The site on this Bacillaceae aminodeoxychorismate lyase mixes acidic, aromatic and aliphatic side chains across loops and helices. A binder must cover the nonpolar patches while replacing the hydrogen bonds that polar groups lose when water is displaced.

Target sequence: MKRTTRAFAAGMLFATTILAIVHYTNDKQYTTISEQQYEQIVAERNELAEKLEKQKKEIEKTTPSQKEKVYIYTLTIAKGEASRDVANRLEQAHIIDDAQSFLTYLDTHQLTRALRPGTYVVTSDMSYEQITKKITK

Starting antibody Fv: VH: QVQLVQSGAEVKKPGASVKVSCKASGYSFTLALFNWVRQAPGQGLEWIGWIDVDIDTTKYNEKFKGRVTMTRDTSISTAYMELSRLRSDDTAVYYCATGRSNRRYNLVYWGQGTLVTVSS VL: DIQMTQSPSSLSASVGDRVTITCKASQNIGTKLAWFQQKPGKAPKALIYSASLLQSGVPSRFSGSGSGTDFTLTISSLQPEDFATYYCQQYLGGTLTFGQGTKLEIK

Co-folded model of the target and the binder:
């Protein structure tokens, strides 16, 4: 984070400094730049702008502007409780988005009858696999 | 992170078929349902169906039953949608989309879209 | 077959405005509703799932509410990057239906 932020800031300052130097020099001398030199300068500026944009996107990938709200739920599974009731409570607690999809996952992996009675802490950033590993043997 | 890359644009004549691919990169191919959604020029989003990669089952919008087939090849992490007996009103951008394991119908990952043009 | 009807079809608003878009389902879908933002030439972006739950990376000025048949997307203080088309989408029973869209334009 701190190294990435400093690298980003340094990159922007470097690009800004280069542009300022070119602008200042051009204004002061009234220098005739060949078409090839002008095109090269424009190409370099465009390449730097693209590289800066890629770095910005990489920083955004590793430092999200906002985090999704994480729900925490204490799930208590009673002896003999139906998997559908457990799945419904997980959905109602915002741990999963769809109880039937979770039941299908359990059926597909032959875990519908493997839910273990007990009390478990589950969160909304857990996958079906992570939740299932917690609540089964 | 899941990235979905679709096959390139296609131009077809009425009556032909088109098969669009969607390659997933990363370790998430077994995550969820691969949905197909299309958008005709200037129109809204229209769901076509999904395929469950894990168990190789499908669900189609009734509008497309009989003309659509969805398949997958797990060895190359690729889902496919084939639409047959094309007509001009099938001209659209076709997207693949998928969700996370715990939110299978929440389409957070989208391909870039594939333009299919049907003209005589 | 579940139909989703959005209102309004389009609206114009200024930066800083509070914007409300509604979506009505033809039957009770509980909270199985998502909201998407789409800009021209881009794939849709997920904003809200389960009617009111904010997707990761979505600004807190976006909020969703409702259950049953009537749903609302609210942008509390409109920003320049929020001008787009917005779609609701139901997913009851694993069949997906999008609303027809609401185009939000800058005034």
């Amino acid at each position: 984070m701190k190294r990435t932020t400093r690298a980003f800031a340094a990159g922007m300052l470097f690009a800004t400094t280069i542009l300022a130097i070119v602008h200042y020099t051009n204004d002061k001398q009234y220098t005739t730049i060949s078409e090839q030199q002008y095109e090269q300068i424009v190409a370099e500026r465009n390449e730097l702008a693209e590289k800066l944009e890629k770095q910005k996107k990489e920083i955004e990938k590793t430092t999200p502007s906002q985090k999704e709200k994480v729900y925490i739920y204490t799930l208590t599974i009673a002896k003999g409780e139906a998997s559908r009731d457990v799945a419904n409570r997980l959905e109602q607690a915002h741990i999963i988005d769809d109880a039937q999809s979770f039941l299908t996952y359990l059926d597909t992996h032959q875990l519908t009858r493997a839910l273990r009675p007990g009390t478990y802490v589950v969160t909304s950033d857990m996958s079906y696999e992570q939740i299932t590993k917690k609540i089964t043997k | 992170q899941v990235q979905l890359v679709q096959s390139g644009a296609e131009v077809k004549k009425p009556g032909a078929s088109v098969k669009v691919s969607c390659k997933a990169s990363g370790y998430s191919f077994t995550l969820a349902l691969f949905n197909w959604v299309r958008q005709a020029p200037g129109q809204g989003l229209e769901w076509i169906g999904w395929i469950d990669v894990d168990i190789d089952t499908t669900k189609y919008n009734e509008k497309f039953k009989g003309r659509v087939t969805m398949t997958r090849d797990t060895s190359i992490s690729t889902a496919y949608m084939e639409l047959s007996r094309l007509r001009s009103d099938d001209t659209a951008v076709y997207y693949c989309a998928t969700g996370r394991s715990n939110r299978r119908y929440n389409l957070v990952y989208w391909g870039q879209g594939t333009l299919v043009t049907v003209s005589s | 077959d579940i139909q989703m009807t959005q209102s309004p079809s389009s609206l114009s608003a200024s930066v800083g405005d509070r914007v409300t878009i509604t979506c009505k389902a033809s039957q009770n879908i509980g909270t199985k509703l998502a909201w998407f933002q789409q800009k021209p030439g881009k794939a849709p972006k997920a904003l809200i799932y389960s009617a009111s739950l904010l997707q990761s990376g979505v600004p807190s000025r976006f909020s969703g509410s409702g259950s049953g048949t009537d749903f609302t997307l609210t942008i509390s203080s409109l920003q320049p990057e929020d001008f787009a088309t917005y779609y609701c989408q139901q997913y009851l029973g694993g069949t997906l239906t999008f609303g027809q869209g609401t185009k939000l334009e800058i005034k």

Every complex here is a model, and every outcome a prediction drawn from it. Heavy and light chains are each numbered sequentially. The starting Fv, which has no reliable pose on the target, is the first reference, and only a variant that ranks better replaces the reference.

## Variant 1: heavy 105

Phenylalanine goes in place of heavy Tyr105, a CDR-H3 residue with no assignable contacts. The mutation is predicted to be harmless, without gain, and is not kept. Phe105 hydrogen-bonds through its backbone to target Asp97 and rests against Asp98, neither of which requires a hydroxyl.

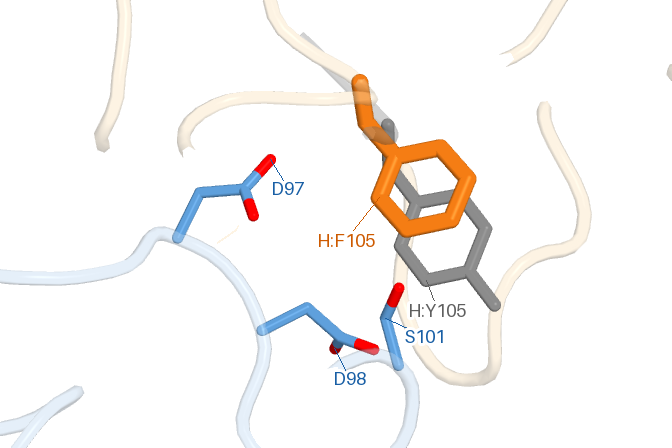
Heavy Tyr105 (gray) to phenylalanine (orange), with target Asp97, Asp98 and Ser101 (blue). Only one of the repeated predictions is pictured each time, with dashes for its possible hydrogen bonds; the text counts only contacts that most of the models share.

## Variant 2: light 56

Tryptophan goes in place of light Ser56 in CDR-L2, whose partners are unknown. The predicted effect is neutral. The added bulk brings no settled pose, and the reference stays.

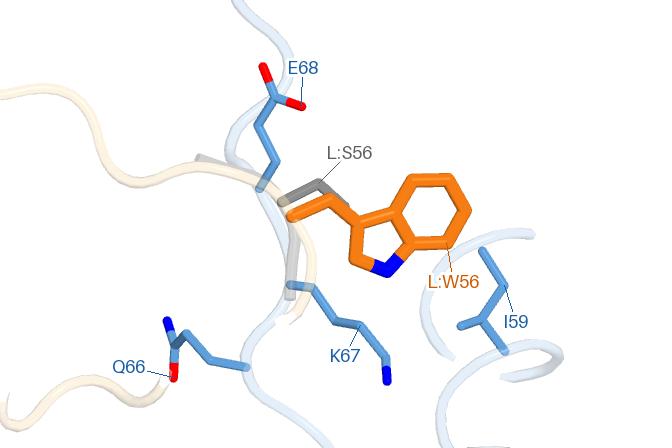
Light Ser56 to tryptophan, with target Gln66, Lys67 and Glu68.

## Variant 3: heavy 32 and 101

The heavy chain takes serine in place of Ala32 (CDR-H1) and tyrosine in place of Ser101 (CDR-H3), neither with known contacts. The variant ranks about level with the reference. Its placement remains uncertain, and both mutations are dropped.

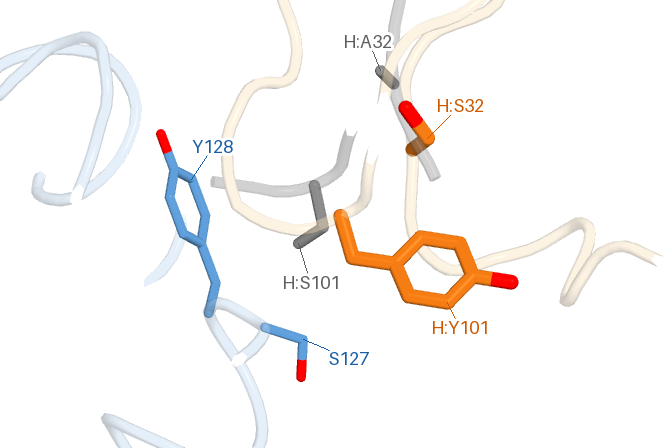
Heavy Ala32 to serine and Ser101 to tyrosine, with target Ser127 and Tyr128.

## Variant 4: light 50

Aspartate goes in place of light Ser50 in CDR-L2, also without defined partners. This is predicted to diminish binding. Another carboxylate may be unwelcome at an acidic site, but no dependable pose supports that explanation.

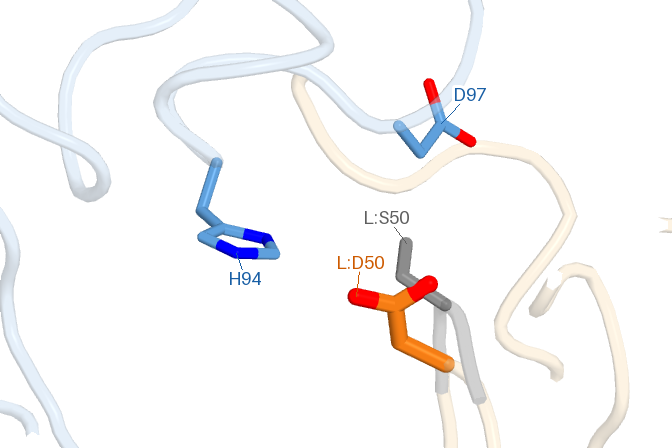
Light Ser50 to aspartate, with target His94 and Asp97.

## Variant 5: heavy 102 and light 53

Isoleucine goes in place of heavy Asn102 (CDR-H3) and alanine in place of light Leu53 (CDR-L2), neither with established contacts. The variant ranks worse. It sacrifices a polar amide and some hydrophobic surface, but its unresolved pose cannot show which matters.

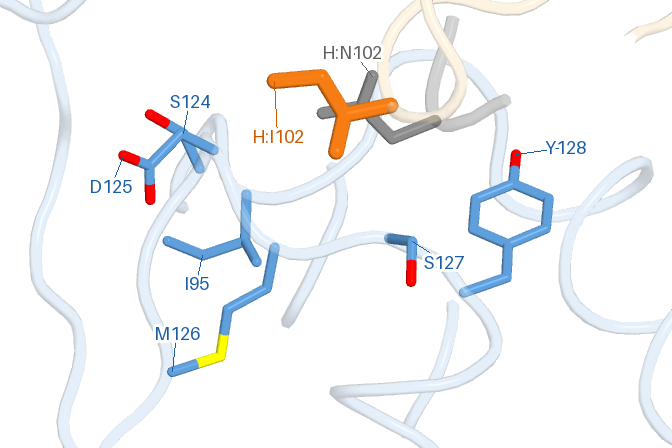
Heavy Asn102 to isoleucine, with target Ile95, Ser124, Met126 and Tyr128.

## Variant 6: light 56 and 91

The light chain takes glycine in place of Ser56 and phenylalanine in place of Tyr91 (CDR-L3), both lacking defined contacts. The pair is predicted to boost binding and becomes the reference. A pose emerges, with Gly56 grazing target Gln66, Lys67 and Glu68, and Phe91 grazing Asp97. Glycine may let the backbone approach more closely, though the two mutations share the credit.

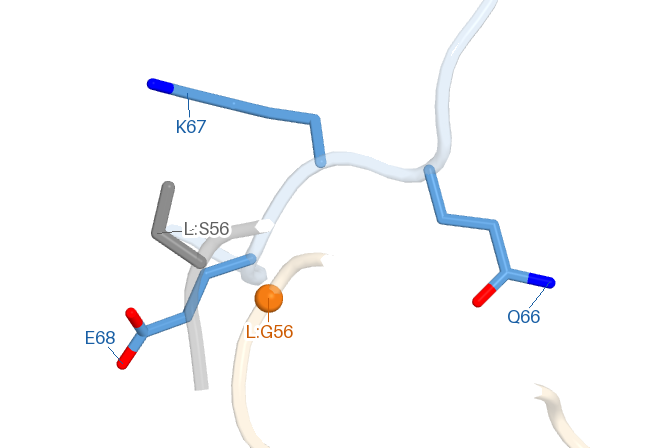
Light Ser56 to glycine, with target Gln66, Lys67 and Glu68.

## Variant 7: light 32 and 56

Histidine goes in place of both light Lys32 and light Gly56. The CDR-L1 lysine forms salt bridges with target Glu91 and Asp98, while the glycine skims the Gln66 loop. The predicted effect is strongly negative, and the pose is lost. Mostly uncharged histidine is probably a poor substitute for lysine between carboxylates, and may also crowd position 56.

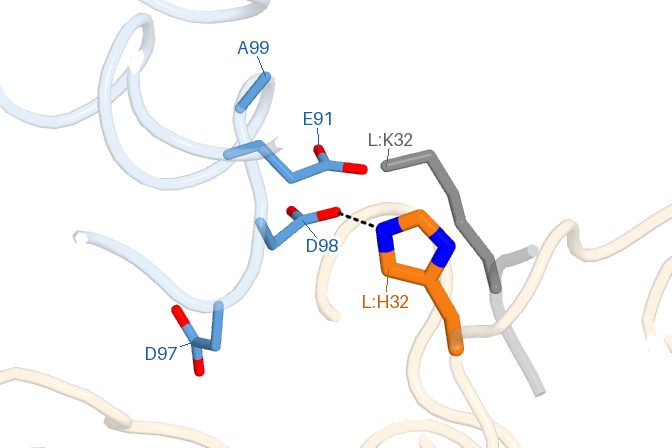
Light Lys32 to histidine, with target Glu91, Asp97 and Asp98.

## Variant 8: light 53

Threonine goes in place of light Leu53, which lies against target His94. The ranking hardly moves, so leucine stays. Thr53 only brushes target Tyr71 and His94. Heavy Arg104 gains a hydrogen bond to target Ser101, perhaps offsetting the loss of heavy Arg103's bond to the His94 backbone and heavy Ser101's packing on target Ser127.

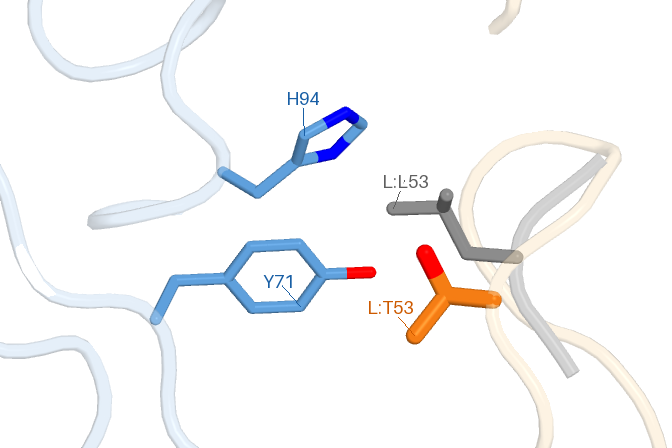
Light Leu53 to threonine, with target Tyr71 and His94.

## Variant 9: heavy 54 and 55, light 55 and 56

CDR-H2 takes serine in place of heavy Asp54, which hydrogen-bonds to target His109, and lysine in place of heavy Ile55, which covers Thr108. CDR-L2 takes tyrosine in place of light Gln55 and serine in place of light Gly56, both faintly touching target Glu68. The modelled interface deteriorates, leaving no reliable pose. Disturbing two separate patches may be the cause, but no single mutation can be blamed.

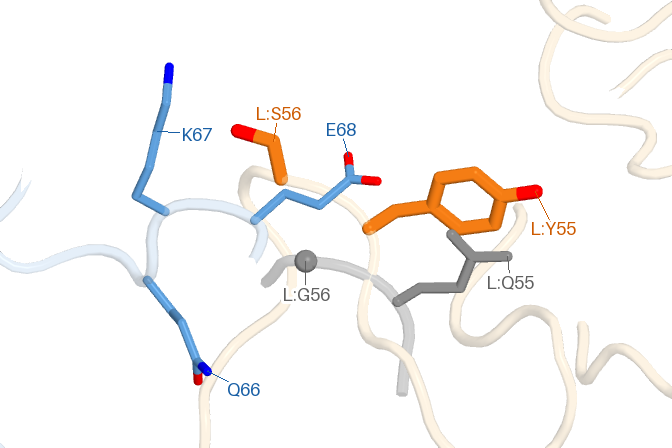
Light Gln55 to tyrosine and Gly56 to serine, with target Gln66, Lys67 and Glu68.

## Variant 10: heavy 103 and 104, light 53 and 56

Isoleucine goes in place of heavy Arg103, which pairs with target Glu68, hydrogen-bonds to the His94 backbone and leans on Asp97. Asparagine goes in place of heavy Arg104, which lies on target Tyr128 and bonds through its backbone to Asp97. The light chain takes serine in place of Leu53, beside target His94, and histidine in place of Gly56, near Gln66. The variant ranks far worse and has no settled pose. Removing two positive charges from CDR-H3 plausibly hurts at this acidic site, although His56 appears in both steep declines so far.

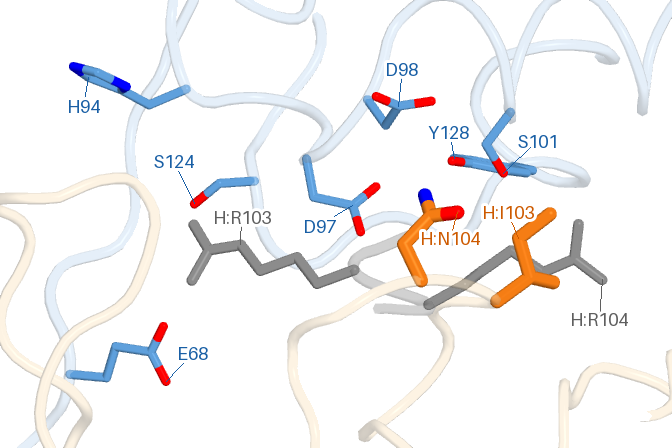
Heavy Arg103 to isoleucine and Arg104 to asparagine, overlaid on the earlier pose, with target Glu68, His94, Asp97 and Tyr128.

## Variant 11: heavy 31 and 105

The heavy chain takes tyrosine in place of Leu31 (CDR-H1), which just reaches target Glu129, and glutamine in place of Tyr105, which bonds through its backbone to target Asp97 and packs against Asp98 and Ser101. The pair is predicted to be harmful, and the pose becomes uncertain. Since phenylalanine was tolerated at 105, the ring may be what counts, though Tyr31 could also be responsible.

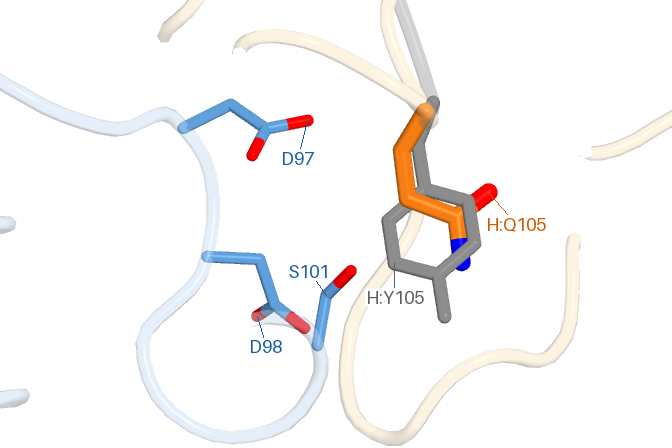
Heavy Tyr105 to glutamine, with target Asp97, Asp98 and Ser101.

## Variant 12: heavy 103

Alanine goes in place of heavy Arg103, the partner of target Glu68, His94 and Asp97. The predicted effect is negative. Ala103 retains only the Asp97 packing, and neighboring heavy Asn102 loses its contacts with target Met126 and Ser127. This single mutation suggests that arginine supplies a salt bridge and also steadies the loop.

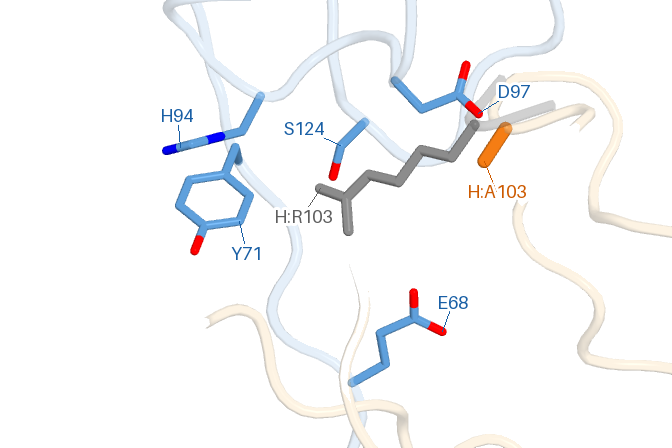
Heavy Arg103 to alanine, with target Glu68, His94 and Asp97.

## Variant 13: light 54

Valine goes in place of light Leu54, a CDR-L2 residue in marginal contact with target Glu68. The modelled interface improves, making this the reference. Val54 sits against target Gln66, and light Leu53 gains packing on Tyr71. The shorter, branched side chain may seat the loop more snugly.

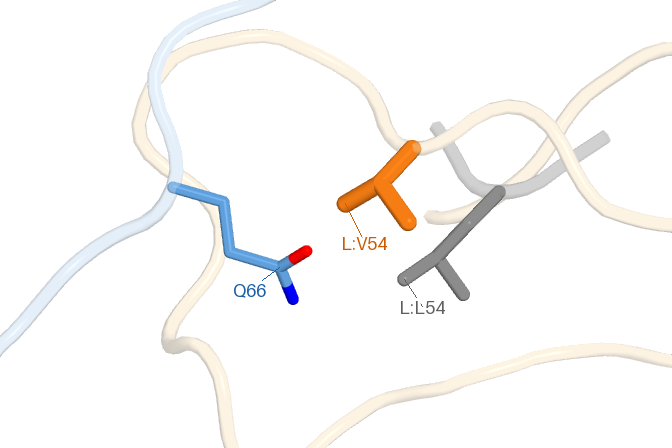
Light Leu54 to valine, with target Gln66.

## Variant 14: light 49

Phenylalanine goes in place of light Tyr49, a framework residue hydrogen-bonded to target Glu68. Predicted binding is essentially unchanged, and tyrosine stays. Phe49 packs against target Asp97 instead, while light Ser60 loses a backbone hydrogen bond to Gln66. The hydroxyl appears dispensable.

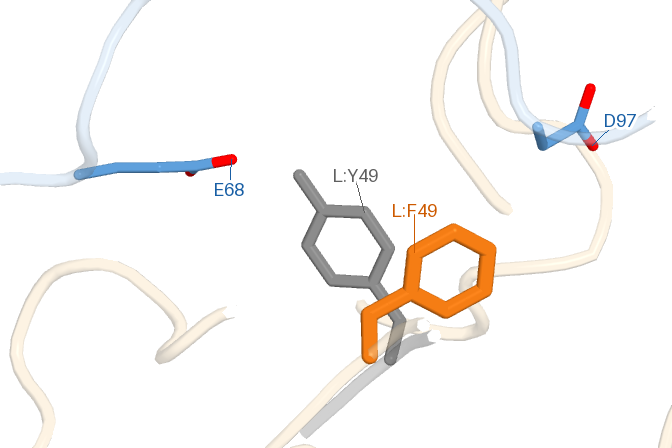
Light Tyr49 to phenylalanine, with target Glu68 and Asp97.

## Variant 15: heavy 31, 52, 54 and 105

The heavy chain takes aspartate in place of Leu31, asparagine in place of Asp52, glutamate in place of Asp54 and phenylalanine in place of Tyr105. Leu31 brushes target Tyr105 and Glu129, Asp52 has no stable partner, Asp54 bonds to target His109, and heavy Tyr105 engages target Asp97 and Asp98. The set is predicted to be helpful, and all four carry forward.

Heavy Glu54 keeps the His109 bond and adds packing on target Thr108. Heavy Phe105 preserves the old contacts, while Asp31 and Asn52 make no lasting ones. Heavy Ser101 gains a bond to the target Tyr128 backbone, but heavy Asn102 loses its Met126 bond and Ser127 packing, and light Ser60 its Gln66 bond. Glutamate's reach is a plausible contributor, though untested alone.

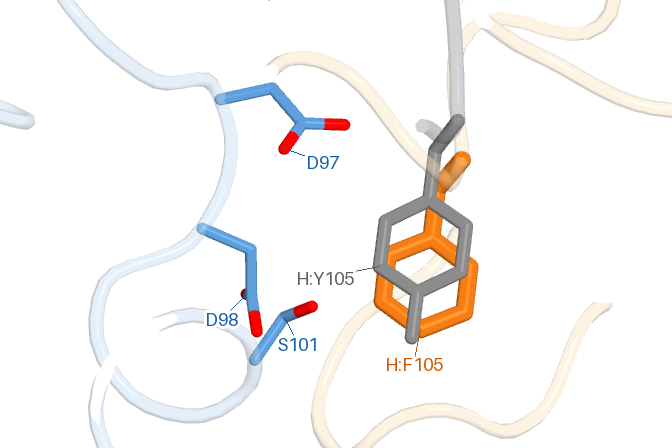
Heavy Tyr105 to phenylalanine, with target Asp97, Asp98 and Ser101.

## Variant 16: heavy 108 and light 53

Glutamate goes in place of heavy Val108, a CDR-H3 residue with no steady partner, and tyrosine in place of light Leu53, which lies on target Tyr71 and His94. The variant ranks better and becomes the reference. Tyr53 keeps both packing contacts and adds a hydrogen bond to His94, a likely benefit of a polar ring. Heavy Glu108 makes no stable contact, but could act indirectly. Heavy Asn102 regains its bond to the target Met126 backbone, while heavy Arg103 and light Tyr49 lose bonds to target Ser124 and Glu68, respectively.

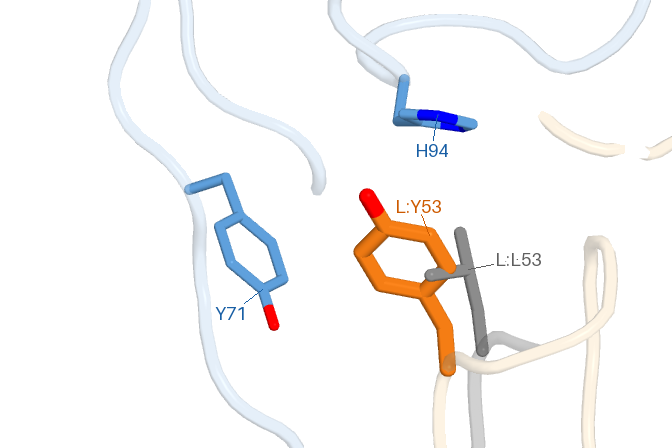
Light Leu53 to tyrosine, with target Tyr71 and His94.

## Variant 17: heavy 54 and light 50

Leucine goes in place of heavy Glu54, which packs on target Thr108 and His109 and bonds to the latter. Alanine goes in place of light Ser50, which grazes target His94 and Asp97. The pair is predicted to diminish binding. Leu54 retains the packing without the hydrogen bond, Ala50 brushes only His94, and light Tyr53 loses its His94 bond. Packing alone seems not to satisfy these histidines.

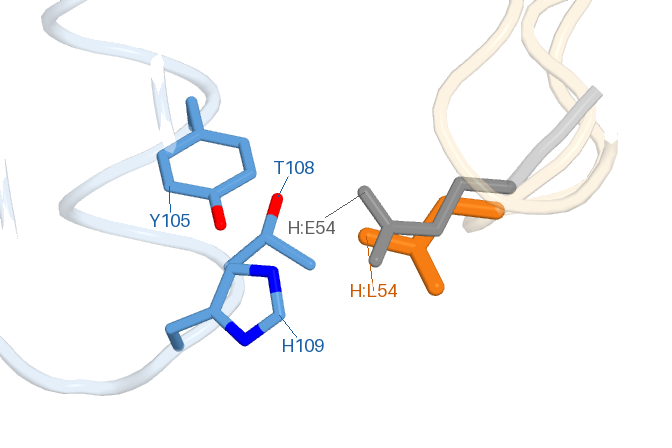
Heavy Glu54 to leucine, with target Tyr105, Thr108 and His109.

## What the target wants

Variant 16 is the best design, ranking far above the start with a confidently modelled interface. It carries heavy Asp31, Asn52, Glu54, Phe105 and Glu108, and light Tyr53, Val54, Gly56 and Phe91.

Final sequence: VH: QVQLVQSGAEVKKPGASVKVSCKASGYSFTDALFNWVRQAPGQGLEWIGWINVEIDTTKYNEKFKGRVTMTRDTSISTAYMELSRLRSDDTAVYYCATGRSNRRFNLEYWGQGTLVTVSS VL: DIQMTQSPSSLSASVGDRVTITCKASQNIGTKLAWFQQKPGKAPKALIYSASYVQGGVPSRFSGSGSGTDFTLTISSLQPEDFATYYCQQFLGGTLTFGQGTKLEIK

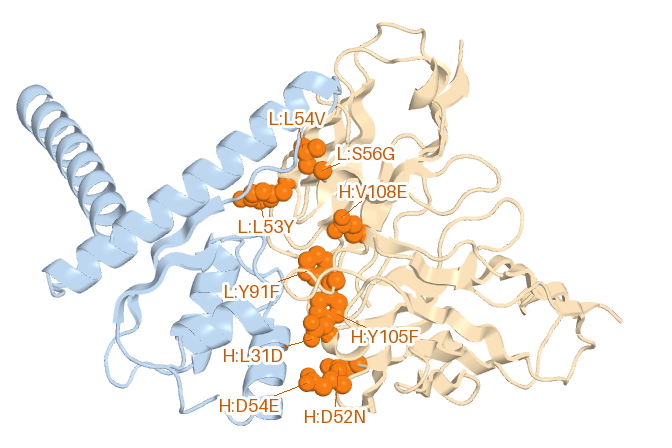
The final complex, with the target pale blue, the binder pale orange and mutated side chains as orange spheres.

The predictions favor a CDR-H3 that surrounds target Asp97 with hydrogen bonds, from the backbone of heavy 102, 104 and 105 and from Asn106. Heavy Asn102 also bonds to the backbone of target Ile95, Ser124 and Met126, and an aromatic ring at heavy 105 covers Asp98. Positive side chains meet the other acids: heavy Arg100 and Arg103 pair with target Glu68, and light Lys32 with Glu91 and Asp98.

At the edges, the models favor packing combined with a hydrogen bond at each histidine: light Tyr53 at target His94, and heavy Glu54 at His109, with heavy Ile55 on Thr108. They also favor compact residues at light 54 and 56, where the backbone from Gly56 to Val58 bonds to target Glu68 and Gln66.

The clearest things to avoid are trimming heavy Arg103 and placing aspartate at light 50. Histidine at light 32 or 56 and leucine at heavy 54 also look unfavorable, though each is tested only alongside other mutations.